# A nanobody against Carboxydothermus holo-[acyl-carrier-protein] synthase

The target is holo-[acyl-carrier-protein] synthase from Carboxydothermus: MYSSGIDIVDVLRIKKLHERFGERFLHKIYTKGELEYAFSTKEPYLRLAARFAAKEAAAKALGTGIGKVNFKDIEVVLGTDGPELIFHGYAAKIFQEKGFTGKSLSLSHEKKVAVAICVMWRD

The starting nanobody, numbered sequentially rather than by an antibody scheme: QVQLVESGGALVQPGGSLRLSCAASGFAISDSWVRWYRQAPGKEREWVAGMLVSYSITSYEDSVKGRFTISRDDARNTVYLQMNSLKPEDTAVYYCNVGNRKAYWGQGTQVTVSS

Structure prediction before any mutation:
């Protein structure tokens, strides 16, 4: 059995949210590790948009959407074969309760948009 | 009302050091994403370094890594750029900017590295 979620995020929207809400936006949405990765470059918003899309896609695949699952409970890290998801808190609880045995994340982006797909499966 | 003022630019010999200051008024520097840029004569303004101040996350352009260090002083509402091992290629007007607000640019401060 497979569950999937996909999301597309406008990079400019993320930039405008940061401009409007400052550090409170970043603190609510991203882990410190995600911020370290994004702000290691001169233009962090593509990386931030990709992480935002990944969190949305994963929440859709969990069947909860964002709101019941905190953004920070869905963390993107760099693994040996590219980006991977780590679930914390309520996201981890739901993943386990639904009996999912695996998950996969793929990200793609252009200058203006980031796209994420998350696939989860169980026997 | 909202203002950034750069200072500390000077003439120095190659291998010398300078510390630039970016002093903010009208807002808290501690809540800001501060960036340093520079512009040499006839060239485009280029990014040098940045700091997400509340998290102390720093980043540097490759040509300045290990030579430049960005730091903060919240009490003075100021961010610094410490520049060591200066080279003639570092000659430019240096600007600070706050990237999570409307783009504010000051007048800049001239750094000249020459024997």
């Amino acid at each position: 059995m497979y569950s999937s979620g996909i999301d597309i995020v406008d990079v400019l929207r993320i930039k405008k949210l940061h401009e409007r809400f400052g550090e409170r936006f970043l603190h609510k949405i991203y882990t410190k590790g995600e911020l370290e990765y994004a702000f290691s470059t001169k233009e962090p918003y593509l990386r931030l948009a990709a992480r935002f899309a990944a969190k949305e896609a994963a929440a859709k695949a969990l069947g909860t959407g964002i709101g019941k699952v905190n953004f920070k409970d869905i963390e993107v890290v760099l693994g040996t074969d590219g980006p991977e998801l780590i679930f914390h808190g309520y996201a981890a609880k739901i993943f386990q309760e639904k009996g999912f045995t695996g998950k996969s994340l793929s990200l793609s982006h252009e200058k203006k948009v980031a796209v994420a797909i998350c696939v989860m499966w169980r026997d | 009302q909202v203002q950034l003022v750069e200072s500390g630019g000077a003439l120095v010999q190659p291998g010398g050091s300078l510390r630039l200051s970016c002093a903010a008024s009208g807002f808290a520097i501690s809540d800001s994403w501060v960036r340093w840029y520079r512009q040499a004569p006839g060239k485009e303004r280029e990014w040098v370094a940045g700091m997400l101040v509340s998290y102390s996350i720093t980043s540097y352009e490759d040509s300045v890594k290990g030579r430049f260090t960005i730091s903060r002083d919240d009490a003075r509402n100021t961010v610094y750029l410490q520049m060591n091992s200066l080279k003639p290629e570092d000659t430019a007007v240096y600007y600070c900017n706050v990237g999570n607000r409307k783009a504010y640019w000051g007048q800049g401060t001239q750094v000249t590295v020459s024997s």

Every structure and binding outcome described here is computed, not measured.

## CDR1 and CDR2 against the target helices

W33K/Y55R: predicted binding deteriorates sharply versus the starting design, our reference until a variant improves on it. W33 in CDR1 lies against target H18, F39, P44 and Y45, while Y55 in CDR2 touches target E23 and L35 and hydrogen-bonds to H27. Flexible, charged chains probably replace these rings poorly, but the variant has no reliable pose, and neither change can be blamed alone.

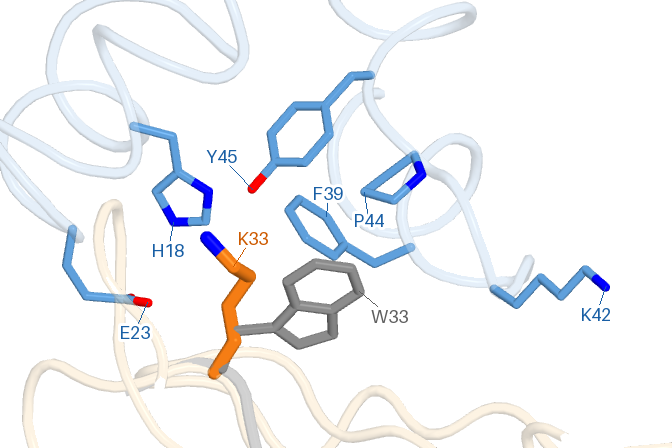
W33K overlaid on the reference pose near target H18, F39, P44 and Y45, with the old side chain gray, the new one orange and target residues blue. Dashes in these pictures mark polar contacts in a single prediction; some don't hold up in repeat predictions, and the text doesn't count them.

Introducing S54H/I57P into CDR2 greatly lowers predicted affinity. In the reference, S54 hydrogen-bonds to target E23, and I57 rests on target L35 and E36. The variant cannot be placed with confidence. Histidine may be too bulky, or proline may distort the backbone.

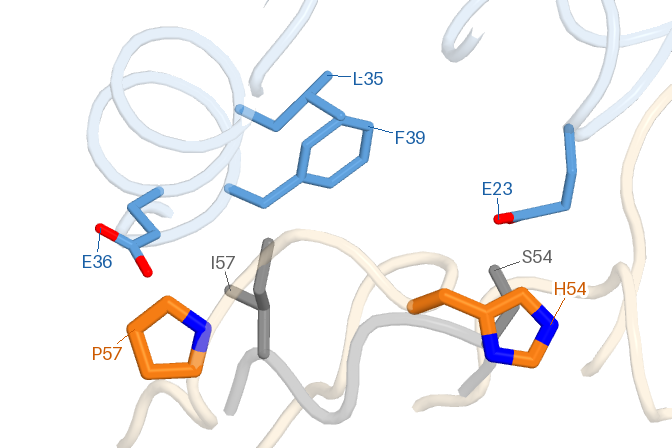
S54H/I57P overlaid on the reference pose beside target E23, L35, E36 and F39.

For L52K, the predicted outcome is a large loss of affinity. L52 in CDR2 sits against target E23, L26 and F39. Lysine could in principle pair with the glutamate, yet no convincing complex emerges. The likely cost is burying a charge beside two hydrophobic side chains.

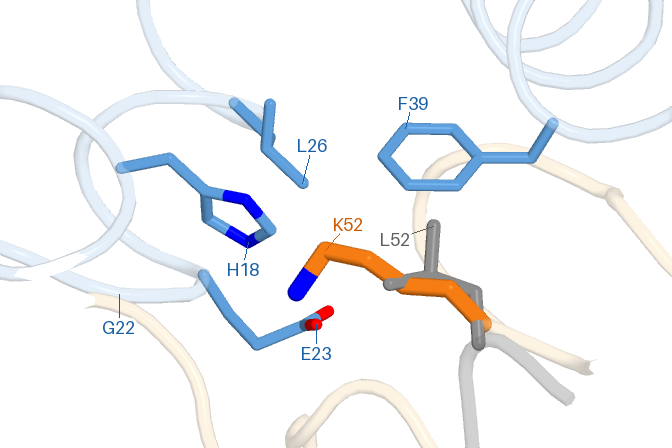
L52K overlaid on the reference pose near target E23, L26 and F39.

The binder with S32H/S59K is predicted to be much weaker than the reference. S32 in CDR1 only grazes target E23, whereas S59 in CDR2 hydrogen-bonds to the backbone of target F39 and touches S40. Both replacements are larger, so crowding is plausible, though the new pose is too uncertain to show it.

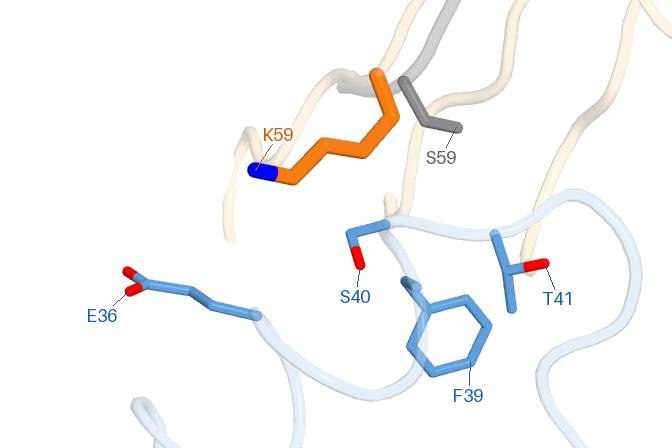
S59K beside target E36, F39, S40 and T41.

The expected effect of I57N is that binding gets much weaker. Isoleucine offers a hydrocarbon surface to target L35 and E36, while the similarly sized but polar asparagine yields no dependable pose. This single change suggests that the position needs nonpolar character.

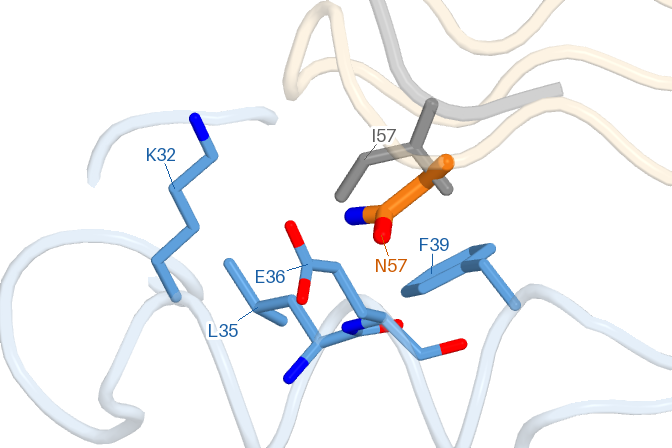
I57N overlaid on the reference pose near target K32, L35, E36 and F39.

When Y55F/R101Q is applied, binding is expected to weaken greatly. F55 keeps the contacts with target E23 and L35 and also rests on L26 and H27, but it lacks the hydroxyl that bonded to H27. In CDR3, Q101 gives up a faint contact with target E19, and binder N100 leaves target H18. The missing hydrogen bond is a tempting explanation, but the CDR3 losses may matter too.

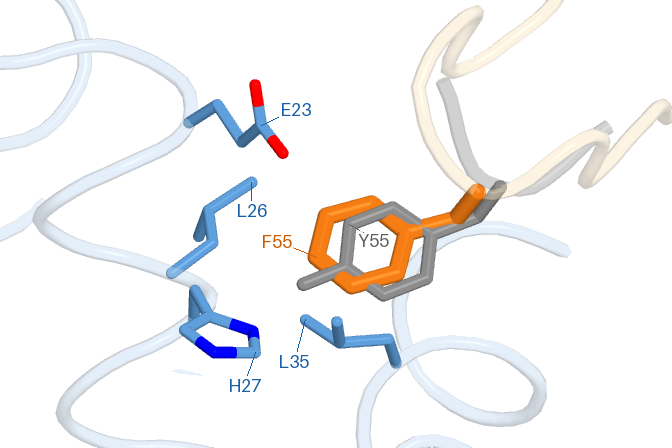
Y55F among target E23, L26, H27 and L35.

D31T/R35D: modelled binding falls far below the reference. These CDR1 residues make only marginal contacts, D31 with target E23 and R35 with target K42, and the variant has no trustworthy pose. Such light contacts do not explain so large a loss.

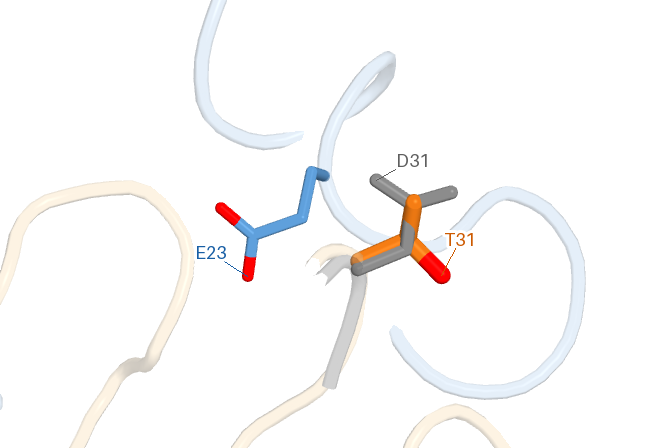
D31T overlaid on the reference pose beside target E23.

## CDR3 and the neighbouring loops

Introducing L52V/N100L lowers predicted affinity steeply. Valine is shorter than the leucine that reaches target E23, L26 and F39, and N100L removes a polar CDR3 side chain from beside target H18. A gap at binder position 52 is one possible cause, but with two changes and no settled pose it remains a guess.

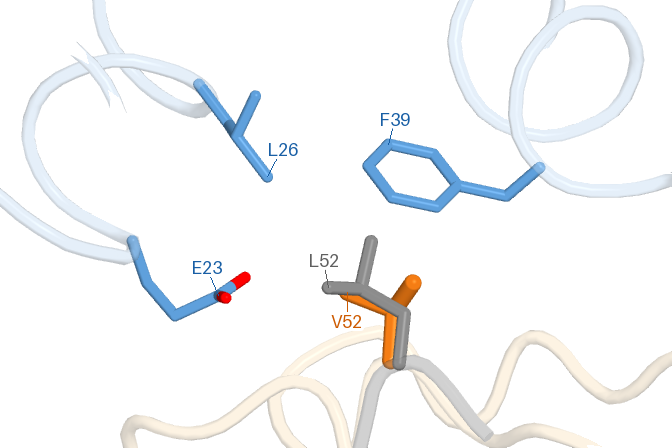
L52V facing target E23, L26 and F39.

For K102G/A103N, the predicted outcome is a gain of affinity. Neither CDR3 position holds a steady contact with the target before or after, so contacts do not explain the gain. Glycine may let the loop adopt a more suitable shape. Both changes are carried forward as the new reference.

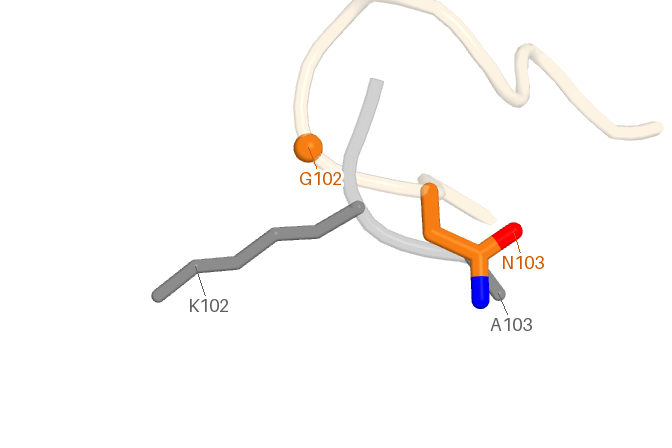
K102G/A103N, with no target residue close enough to be drawn.

The binder with W33T/T58L is modelled as far weaker than this reference. Threonine is too small to cover target H18, F39, P44 and Y45 as tryptophan does, while T58 in CDR2 has no stable contact to lose. Suspicion falls on W33T, although the changes come together and the variant's placement is unresolved.

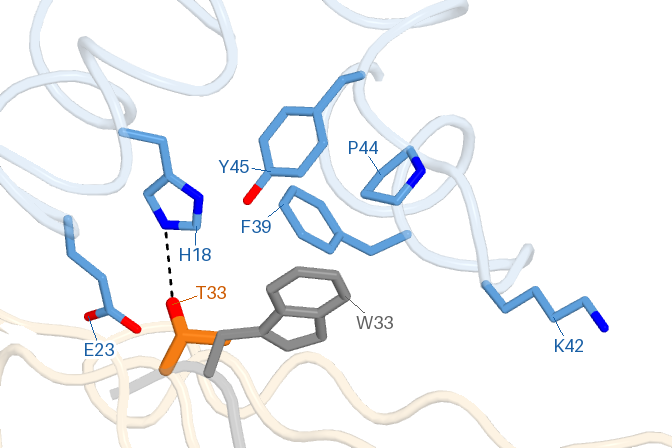
W33T near target H18, F39, P44 and Y45.

The predicted effect of I57K/S59V is that binding gets much weaker. I57 now lies against target L35, E36 and F39, and valine at binder position 59 lacks the hydroxyl that bonds to the backbone of target F39. No credible pose results. Any attraction between the lysine and target E36 seems insufficient to rescue the pair.

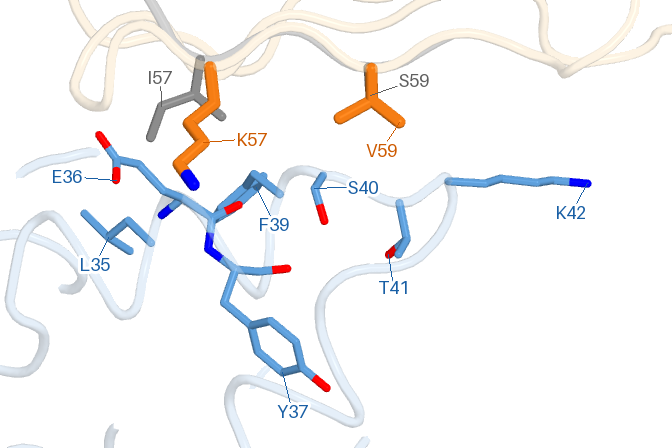
I57K/S59V overlaid on the reference pose along target L35, E36, F39 and S40.

When D31T is applied alone, predicted binding stays about the same, and the change is not kept. Threonine brushes target E23 just as aspartate does, and framework residue W47 gains a contact with target T41. This points to R35D as the likely problem in the earlier pair, although the reference has since changed in CDR3.

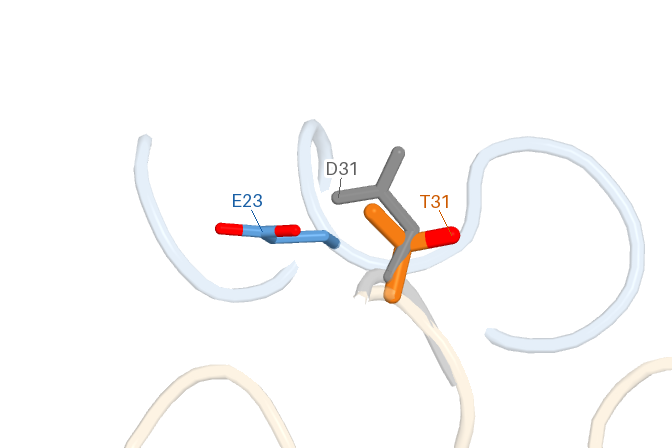
D31T beside target E23.

S54P/G99P: predicted binding holds steady versus the reference. P54 trades a hydrogen bond to target E23 for simple packing, and P99 in CDR3, like glycine, only skims target E19. Binder Y55 gains a hydrogen bond to target E23, binder R101 forms a backbone hydrogen bond with target E19, and binder N100 loses target H18. These shifts may cancel, and the reference stays.

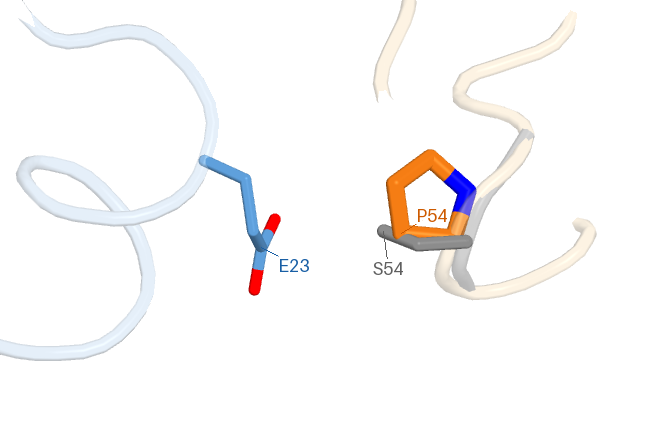
S54P beside target E23.

## Around target F39 and the adjoining loop

Introducing W33Y/T58H lowers predicted affinity. Y33 still meets target F39 and P44 but no longer reaches H18 or Y45, and binder position 58 remains without steady contact. The loss is milder than in the earlier W33 variants, suggesting that a smaller aromatic ring does part of tryptophan's job.

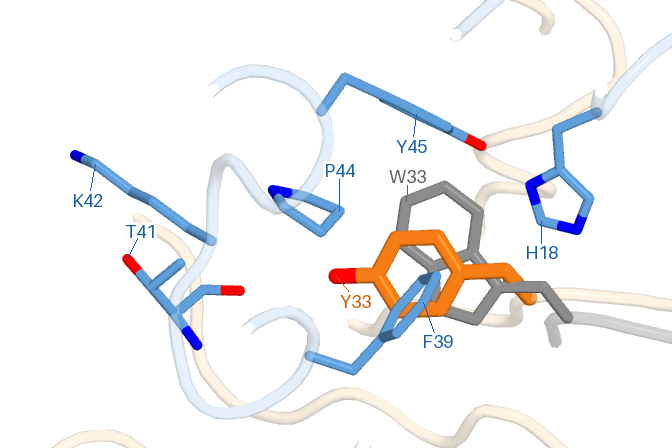
W33Y near target H18, F39, P44 and Y45.

For W33V, the predicted outcome is a severe loss of affinity. With valine replacing the ring that spans target H18, F39, P44 and Y45, the binder has no well-defined place on the target. This variant isolates the position. Hydrophobicity alone appears insufficient, and a broad, flat surface is probably what counts.

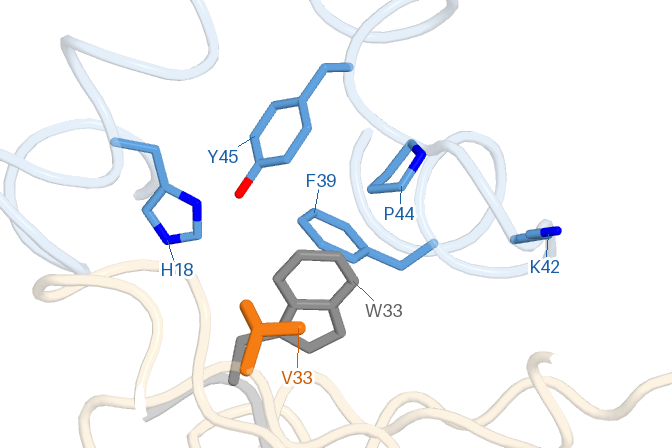
W33V near target H18, F39, P44 and Y45.

The binder with D31H/S59A is predicted to be stronger than the reference. H31 lies against target E23 and hydrogen-bonds to it, replacing an aspartate that hardly reached it and shared its negative charge. A59 gives up the bond to the backbone of target F39 but touches S40 and T41, so that bond is dispensable here. The histidine is an appealing explanation, though neither change is tested alone. Both enter the reference.

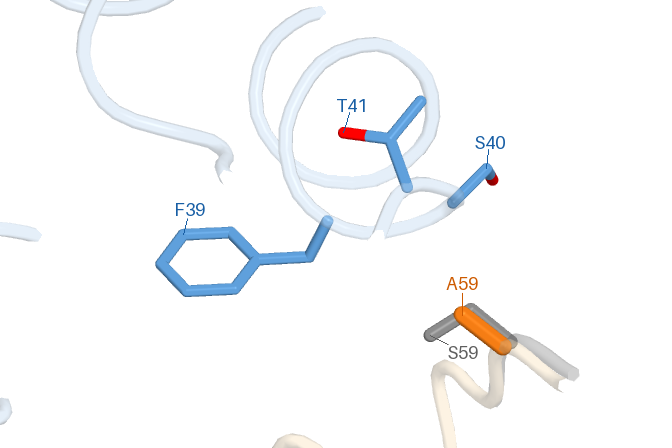
S59A beside target F39, S40 and T41.

## The helical face from target H18 to F39

The expected effect of I57V/N100I is that binding gets neither stronger nor weaker. V57 keeps target E36 and F39 but loses L35, while I100 keeps target G22 but loses H18. Compared with I57N, this suggests that position 57 tolerates a smaller side chain better than a polar one. Neither change is kept.

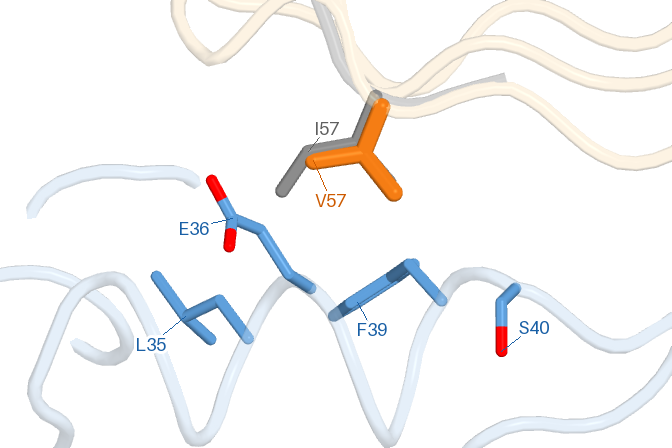
I57V beside target L35, E36, F39 and S40.

When L52F/T58I is applied, binding is expected to weaken drastically. In the current reference, L52 fits among target L26, L35 and F39, and T58 lightly touches target F39 and S40. The variant gives no reliable complex. Phenylalanine may overfill the leucine's space, though T58I could also contribute.

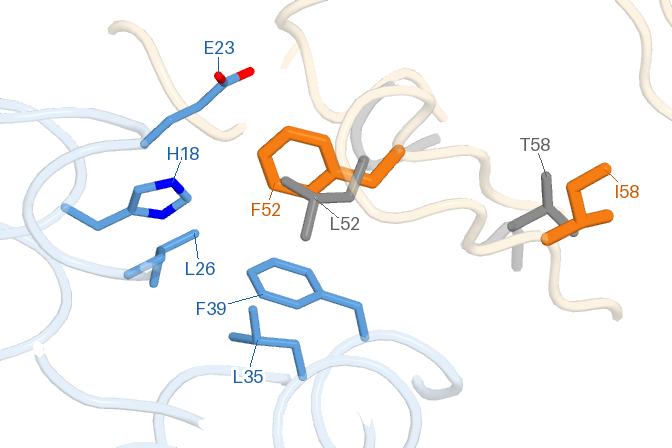
L52F/T58I with target H18, E23, L26, L35 and F39.

G99I: predicted binding improves over the reference. Glycine scarcely reaches target E19, whereas isoleucine presses against both H18 and E19. Binder G102 also gains a backbone-to-backbone hydrogen bond with target E19, while binder N100 loses target H18. The added side chain probably fills unused space and helps seat CDR3. The change is kept.

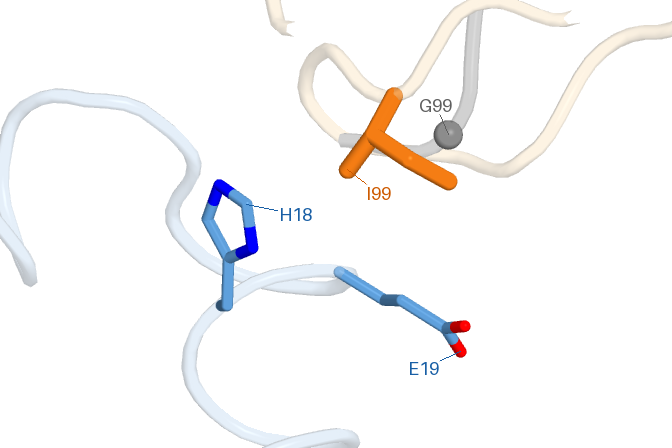
G99I beside target H18 and E19.

## The whole interface

The best design carries D31H/S59A/G99I/K102G/A103N and is predicted to bind far better than the start, with a confidently modelled interface: QVQLVESGGALVQPGGSLRLSCAASGFAISHSWVRWYRQAPGKEREWVAGMLVSYSITAYEDSVKGRFTISRDDARNTVYLQMNSLKPEDTAVYYCNVINRGNYWGQGTQVTVSS

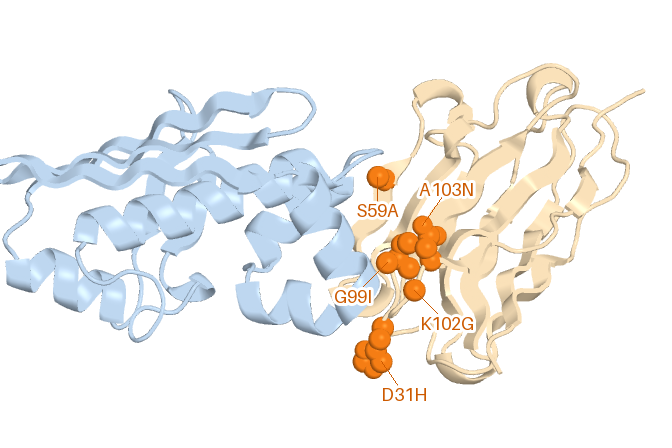
The final complex, with the target pale blue, the binder pale orange and the side chains that differ from the start shown as orange spheres.

The predictions favor a nonpolar core around target F39. It takes a broad aromatic at binder position 33, where tryptophan is the best of those tried, a leucine at 52, and a branched aliphatic residue at 57. They also favor keeping binder Y55, with its hydrogen bond to target H27, and probably binder R35 despite its slight contact.

Around that core, the favored design has a small residue at binder position 59, with H31 and S54 hydrogen-bonding to target E23. In CDR3, I99 covers target H18 and E19, while the backbone of binder G102 and binder N103 both hydrogen-bond to target E19. Binder R101 sits near the like-charged target R24, but its only replacement comes in a pair predicted to be much weaker, so no benefit from removing it is established.

The predictions argue most directly against shrinking binder position 33, placing a charge at 52 or making 57 polar. Paired changes add more tentative warnings against resizing 52, replacing the tyrosine at 55 or enlarging 59.